The target is the glycosyl transferase family 28 C-terminal domain-containing protein from an unclassified member of the Bacteroidota. Every structure, contact and binding effect described here was computed by a model, and none of it was measured in an experiment. Residues are numbered sequentially along each chain.

Target sequence: MDIYRNVAVISGLEPHRTILQERLLKLFARKAEKSLIVEGKPADTVRHRQIYGVDVVSHLDDTDLAFVLQNADNIYCRSGYSTLMDLYALGINRATLIPTPGQTEQEYLAEYFANKGFEVMKQWEV
Starting nanobody: QVQLVESGGGLVQPGRSLRLSCAASGYAVSEIIMAWYRQAPGKQRELVASITPPGFINYADSVKGRFTISRDNGKNTVYLQMNSLKPEDTAVYYCNVGFTPYWGQGTQVTVSS

The first mutant altered the starting nanobody by two substitutions, I32→L in CDR1 and T52→L in CDR2. Its predicted grip on the target was thereby greatly tightened, and it became the running best. T52 had touched only target Y108. L52 reached further, packing against target Y81, E105, Y108 and L109. Residue 32 had no steady contact with the target before or after. The backbone hydrogen bond from binder T100 to target Y88 was lost, evidently at no great cost. The likely reason for the gain is that leucine offers more greasy surface than threonine to a patch rich in rings and aliphatic carbon, though the two substitutions were not tested apart.

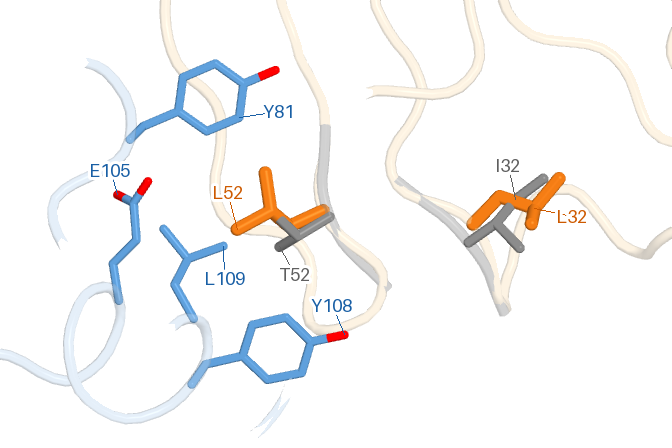
T52→L and I32→L, with the old side chains in gray, the new ones in orange and target residues Y81, E105, Y108 and L109 in blue. The close-ups each come from a single predicted structure, whose polar contacts are dashed; the description keeps to bonds found in a majority of the models.

Next came the P101→W mutant, in CDR3. Verdict: an impaired binder, by prediction, and the running best stayed as it was. P101 had made only a marginal contact with target Y88, and W101 did no more. A large aromatic side chain had therefore been added without any real new contact to show for it. The contacts do not explain why the mutant fell behind.

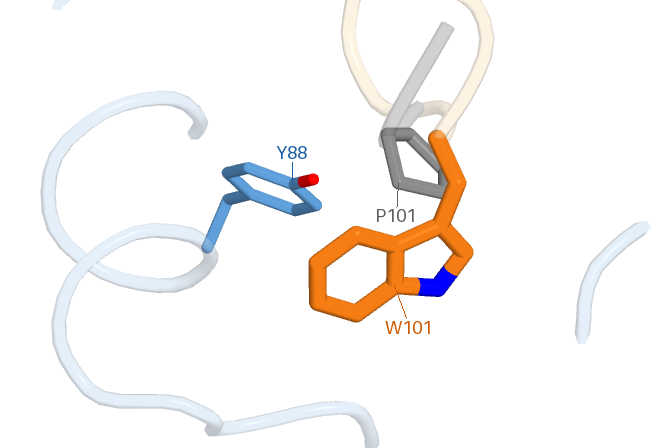
P101→W beside target Y88.

The third mutant combined F56→L in CDR2 with F99→V in CDR3. The predicted effect was strongly unfavorable for binding, and the substitutions were not carried forward. In the running best, F56 lay against target T104 and E105, while F99 sat among target Y81, L84, M85, Y88 and F113. The model did not settle on a reliable pose for the mutant, so its new contacts cannot be read. Both substitutions replaced an aromatic ring with a smaller aliphatic side chain, which probably left less surface to bury. How much each one contributed was not clear from this pair.

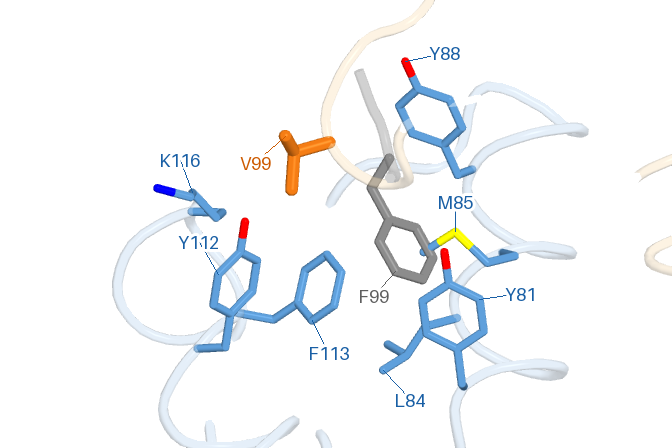
F99→V, with target residues Y81, L84, M85, Y88, Y112, F113 and K116.

F56→Y was then tried alone. The predicted consequence was preserved binding: the mutant came out about level with the running best, which was kept. F56 had packed on target T104 and E105. Y56 held both contacts and added a hydrogen bond to T104. Tyrosine keeps the aromatic ring and adds a hydroxyl, so the ring was probably what mattered here, with the extra polar contact bringing no visible benefit.

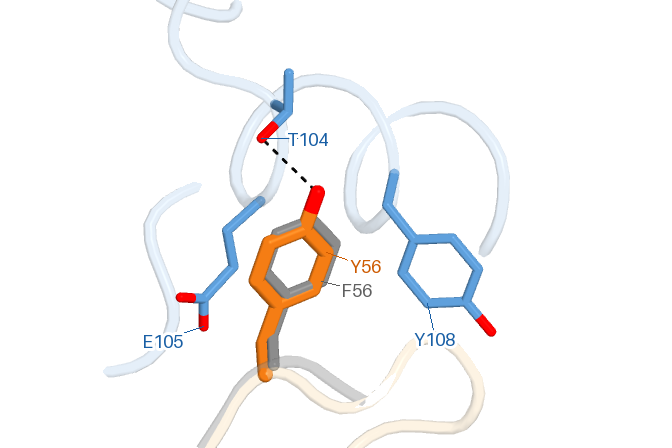
F56→Y, with target residues T104, E105 and Y108.

Now, when it came to T100→Q together with P101→G, both in CDR3, predicted binding to the target got worse, and the running best stood. T100 and P101 had each made only slight contact with target Y88. Q100 formed a hydrogen bond to target Y112, while G101 still only grazed Y88. The new hydrogen bond evidently did not make up for whatever was lost. Glycine is more flexible than proline, which may have loosened the loop, but the pair does not show which substitution did the harm.

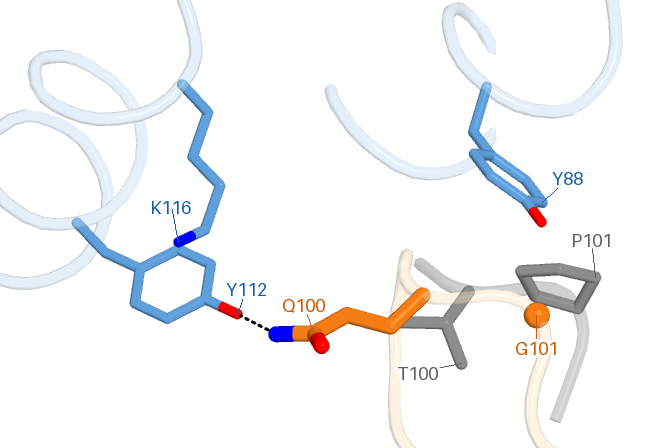
T100→Q and P101→G, with target residues Y88, Y112 and K116.

The next mutant carried N58→H, in CDR2, and was assessed for binding to the target. It was predicted to bind more strongly than the running best, and it took over that place. N58 had packed on target Y81 and made a hydrogen bond to target E105, and H58 did both as well. Elsewhere, binder S50 gained a hydrogen bond to target Y81, and the backbone of T100 regained its hydrogen bond to target Y88. Histidine can hydrogen-bond as asparagine does while also offering an aromatic ring to the tyrosine, which is a plausible source of the gain.

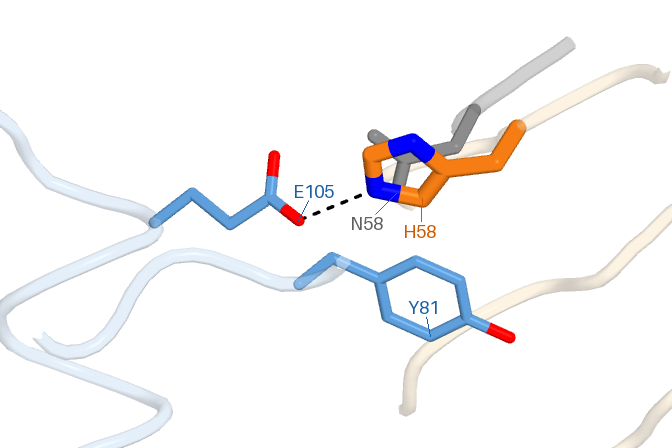
N58→H, with target residues Y81 and E105.

F56→L was next tested as a single substitution on the new running best. The predicted grip on the target was thereby loosened, and by a large margin, so phenylalanine was retained. F56 had covered target T104 and E105, whereas L56 touched only T104. The damage spread beyond the site: L47 no longer packed on target M85, S50 lost its hydrogen bond to target Y81, and L52 lost its contact with Y81. Leucine lacks the flat ring of phenylalanine and probably could not cover E105 as well. This result also showed that F56→L alone was enough for a large predicted loss, although what F99→V had contributed to the earlier pair remained open.

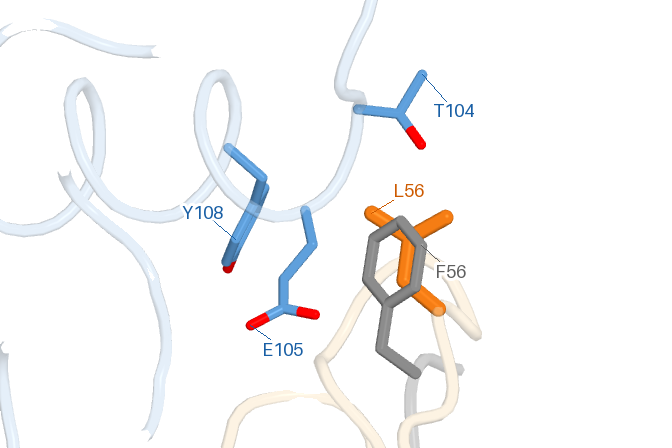
F56→L, with target residues T104, E105 and Y108.

Two CDR2 substitutions followed together, S50→R and P54→F. Verdict: a badly impaired binder, as modelled, and neither was kept. S50 had made a hydrogen bond to target Y81, and P54 had packed on target Y108. No trustworthy pose came out for the mutant, so the fate of those contacts is unknown. Both replacements are much bulkier than the originals, and arginine also brings a charge, so crowding is a reasonable suspicion. The two effects cannot be separated.

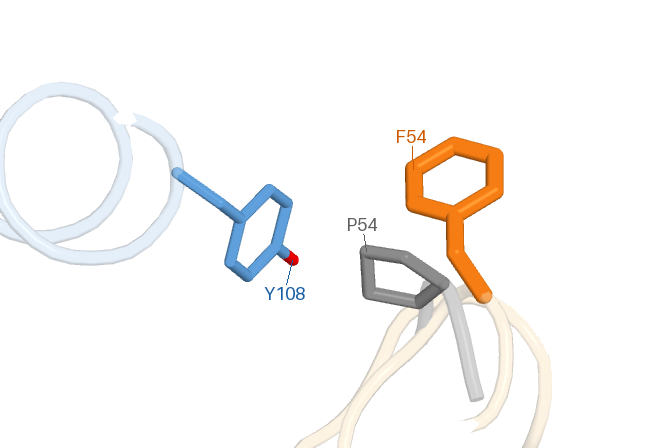
P54→F near target Y108, with the mutant laid onto the earlier design's pose.

L52→N returned to the CDR2 position altered in the first mutant. The predicted effect was strongly unfavorable for binding, and L52 stayed. L52 had packed on target Y81, E105, Y108 and L109, but N52 kept only the contact with Y108. Asparagine is polar and has less hydrophobic surface than leucine, which fits the loss. Because this was a single substitution, it tied the effect to position 52 and supported the view that leucine was valuable there.

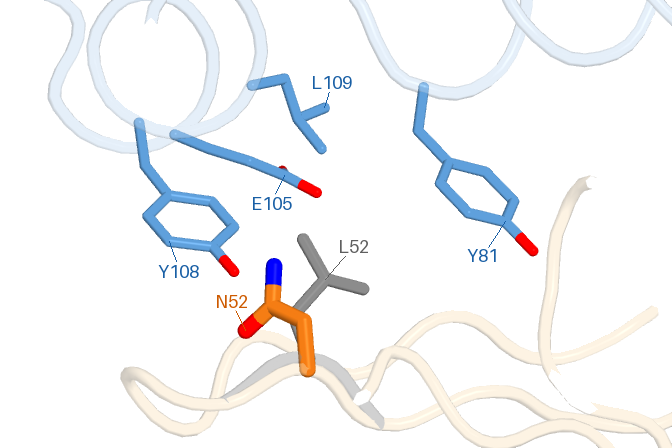
L52→N, with target residues Y81, E105, Y108 and L109.

The following mutant joined I33→Y in CDR1 with P101→M in CDR3. The predicted consequence was greatly weakened binding, and the running best was unchanged. I33 had packed on target Y112, and P101 had made only marginal contact with target Y88. The mutant's pose was too uncertain to read any new contacts. Tyrosine is larger and more polar than isoleucine and may not have fitted against Y112, but P101→M could have contributed too.

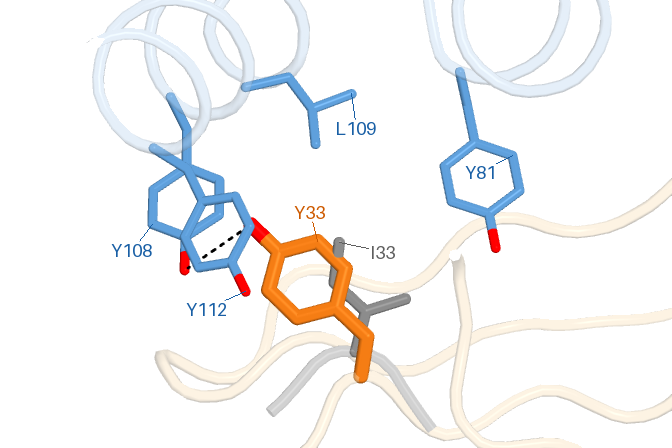
I33→Y, with target residues Y81, Y108, L109 and Y112.

Now, when it came to P53→A in CDR2 combined with F99→Y in CDR3, predicted binding to the target got much worse, and both original residues were retained. P53 had packed on target Y108, and F99 had filled the space among target Y81, L84, M85, Y88 and F113. Again the model gave no dependable pose. Alanine has less surface than proline to set against Y108, and tyrosine puts a polar hydroxyl on a ring with largely hydrophobic surroundings. Either change could have hurt, and the pair does not say which did.

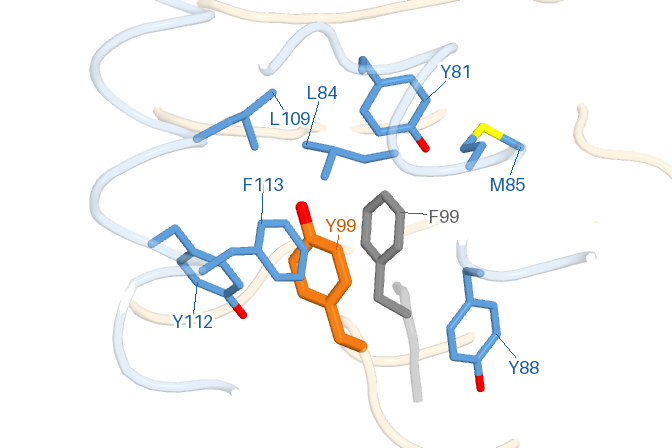
F99→Y, with target residues Y81, L84, M85, Y88, L109, Y112 and F113 and the mutant laid onto the earlier design's pose.

F99→Y was tried again, this time beside S50→Q in CDR2. The mutant was predicted to bind less strongly than the running best, though the drop was smaller than in the previous mutant. Q50 packed on target Y81 but lacked the hydrogen bond that S50 had made to it. Y99 kept its contacts with target L84, M85, Y88 and F113 and lost the one with Y81. L52 also came away from Y81, while the backbone of I33 gained a hydrogen bond to target Y112. The weaker hold on Y81 may account for the result, with the share of each substitution unresolved.

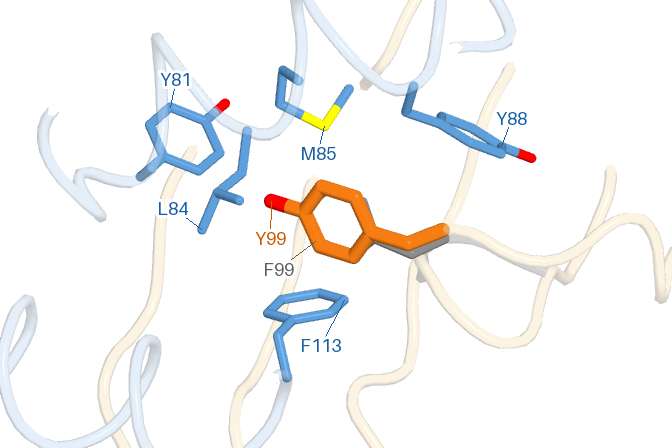
F99→Y, with target residues Y81, L84, M85, Y88 and F113.

The next mutant altered CDR3 by G98→D and T100→N. Its predicted grip on the target was thereby tightened, and it became the running best. G98 had made no steady contact with the target. D98 packed on target Y112, formed a hydrogen bond to it and made a salt bridge with target K116. N100 had no steady contact, and the backbone hydrogen bond from T100 to target Y88 was gone. The backbone of I33 gained a hydrogen bond to Y112, and Y37 came to pack on target M85. The pairing of aspartate's negative charge with lysine's positive one is the likeliest reason, although T100→N was not tested separately.

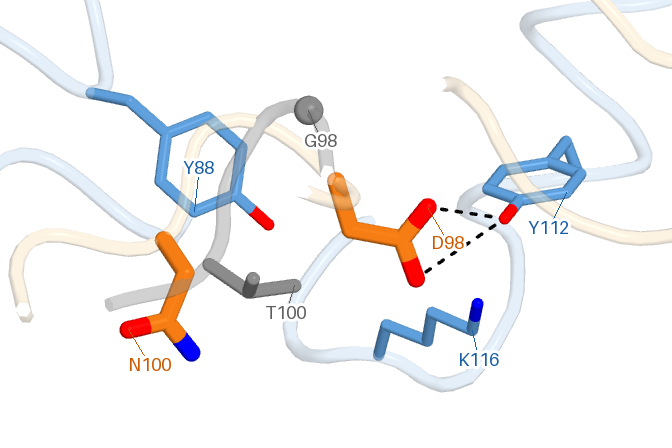
G98→D and T100→N, with target residues Y88, Y112 and K116.

S50→D and F56→P were then introduced together in CDR2. Verdict: a severely impaired binder, by prediction, and neither was carried forward. S50 had packed on target Y81 and made a hydrogen bond to it, and F56 had packed on target T104 and E105. The mutant's pose was not reliable enough to show what replaced these contacts. Proline has no aromatic ring, so the loss fits the earlier sign that one was needed at position 56. The part played by S50→D is unknown.

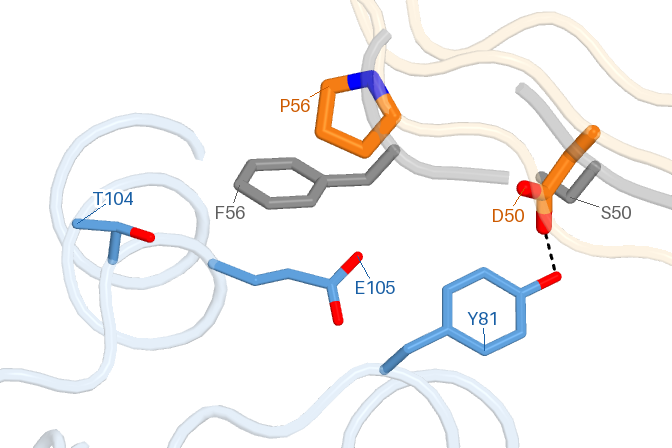
S50→D and F56→P, with target residues Y81, T104 and E105.

Another pair combined L32→A in CDR1 with L52→K in CDR2. The predicted effect was strongly unfavorable for binding, and both leucines remained. L32 had only brushed target Y112, whereas L52 had packed on target Y81, E105 and L109. No reliable pose was available for the mutant. Lysine places a charge where a hydrophobic side chain had been packing, which probably did more harm than the loss of bulk at position 32, but the pair leaves that unproven.

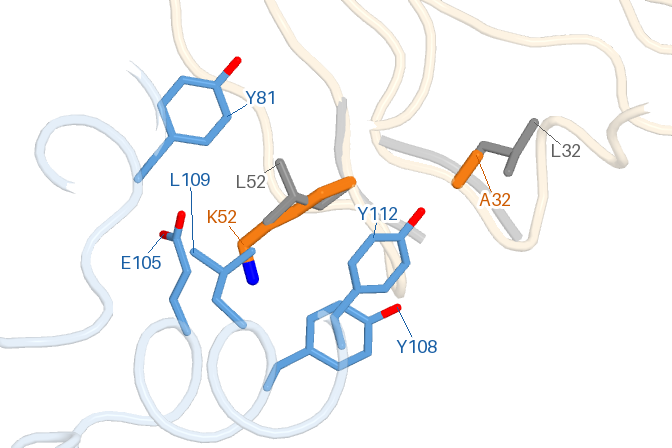
L52→K and L32→A, with target residues Y81, E105, Y108, L109 and Y112 and the mutant laid onto the earlier design's pose.

D98→F tested the CDR3 aspartate by itself. The predicted consequence was greatly weakened binding, and D98 was kept. The aspartate's salt bridge with target K116 and its contacts with target Y112 disappeared. F98 instead packed on target Y81, M85 and F113. L52 and F99 both lost their contact with Y81, and Y37 lost its contact with M85, while L52 gained one with Y108 and F99 one with F118. Phenylalanine cannot pair with a lysine's charge, and its new hydrophobic contacts evidently did not compensate.

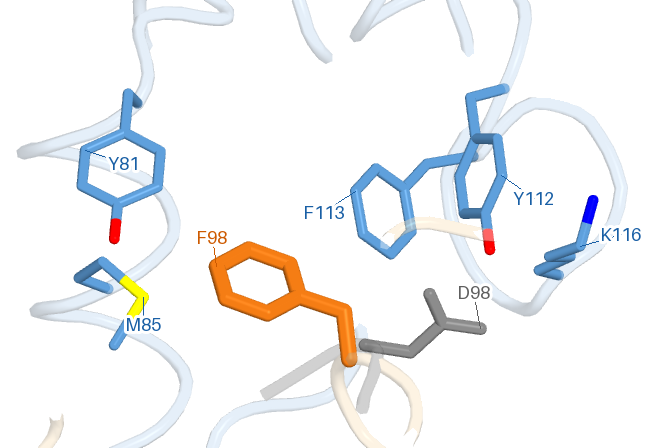
D98→F, with target residues Y81, M85, Y112, F113 and K116.

The overall best was therefore the mutant that introduced G98→D and T100→N. It also carried I32→L, T52→L and N58→H, and it was predicted to bind far better than the starting nanobody.

Final nanobody: QVQLVESGGGLVQPGRSLRLSCAASGYAVSELIMAWYRQAPGKQRELVASILPPGFIHYADSVKGRFTISRDNGKNTVYLQMNSLKPEDTAVYYCNVDFNPYWGQGTQVTVSS

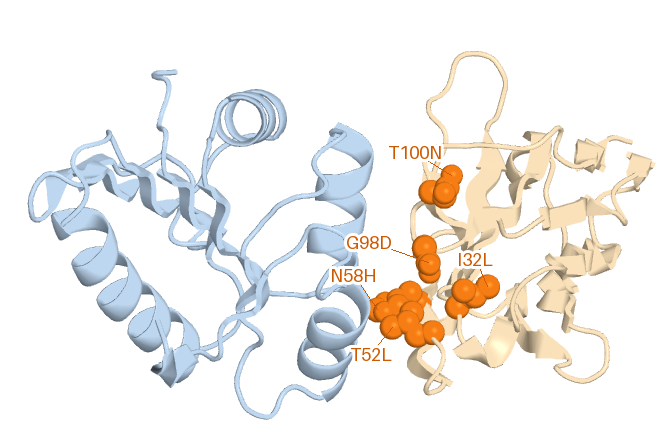
The whole final complex, with the target in pale blue, the binder in pale orange and the side chains that differ from the start as orange spheres.

For this target, the predictions favored a binder that set hydrophobic and aromatic side chains against the helical surface and placed a negative charge near K116. Position 52 called for leucine, since asparagine alone cost a great deal and lysine failed as part of a pair. Position 56 called for an aromatic ring: phenylalanine and tyrosine were about equal, and leucine was much poorer. Phenylalanine at 99 filled the space around Y81, L84, M85, Y88 and F113, and every mutant that changed it did worse, though always with a second substitution present. Histidine at 58 was favored over asparagine beside Y81 and E105. Aspartate at 98 suited Y112 and K116, and phenylalanine there was clearly worse.

Small serine at 50 and the original I33, P53 and P54 also looked worth keeping, but they were altered only in pairs, so that advice is tentative. P101 was best left alone, even though it hardly met the target. What to avoid, on these predictions, was polar or charged replacement of L52, loss of the ring at 56, and trading D98 for a hydrophobic residue. An added hydrogen bond was no guarantee of a gain, as Y56 and Q100 both showed.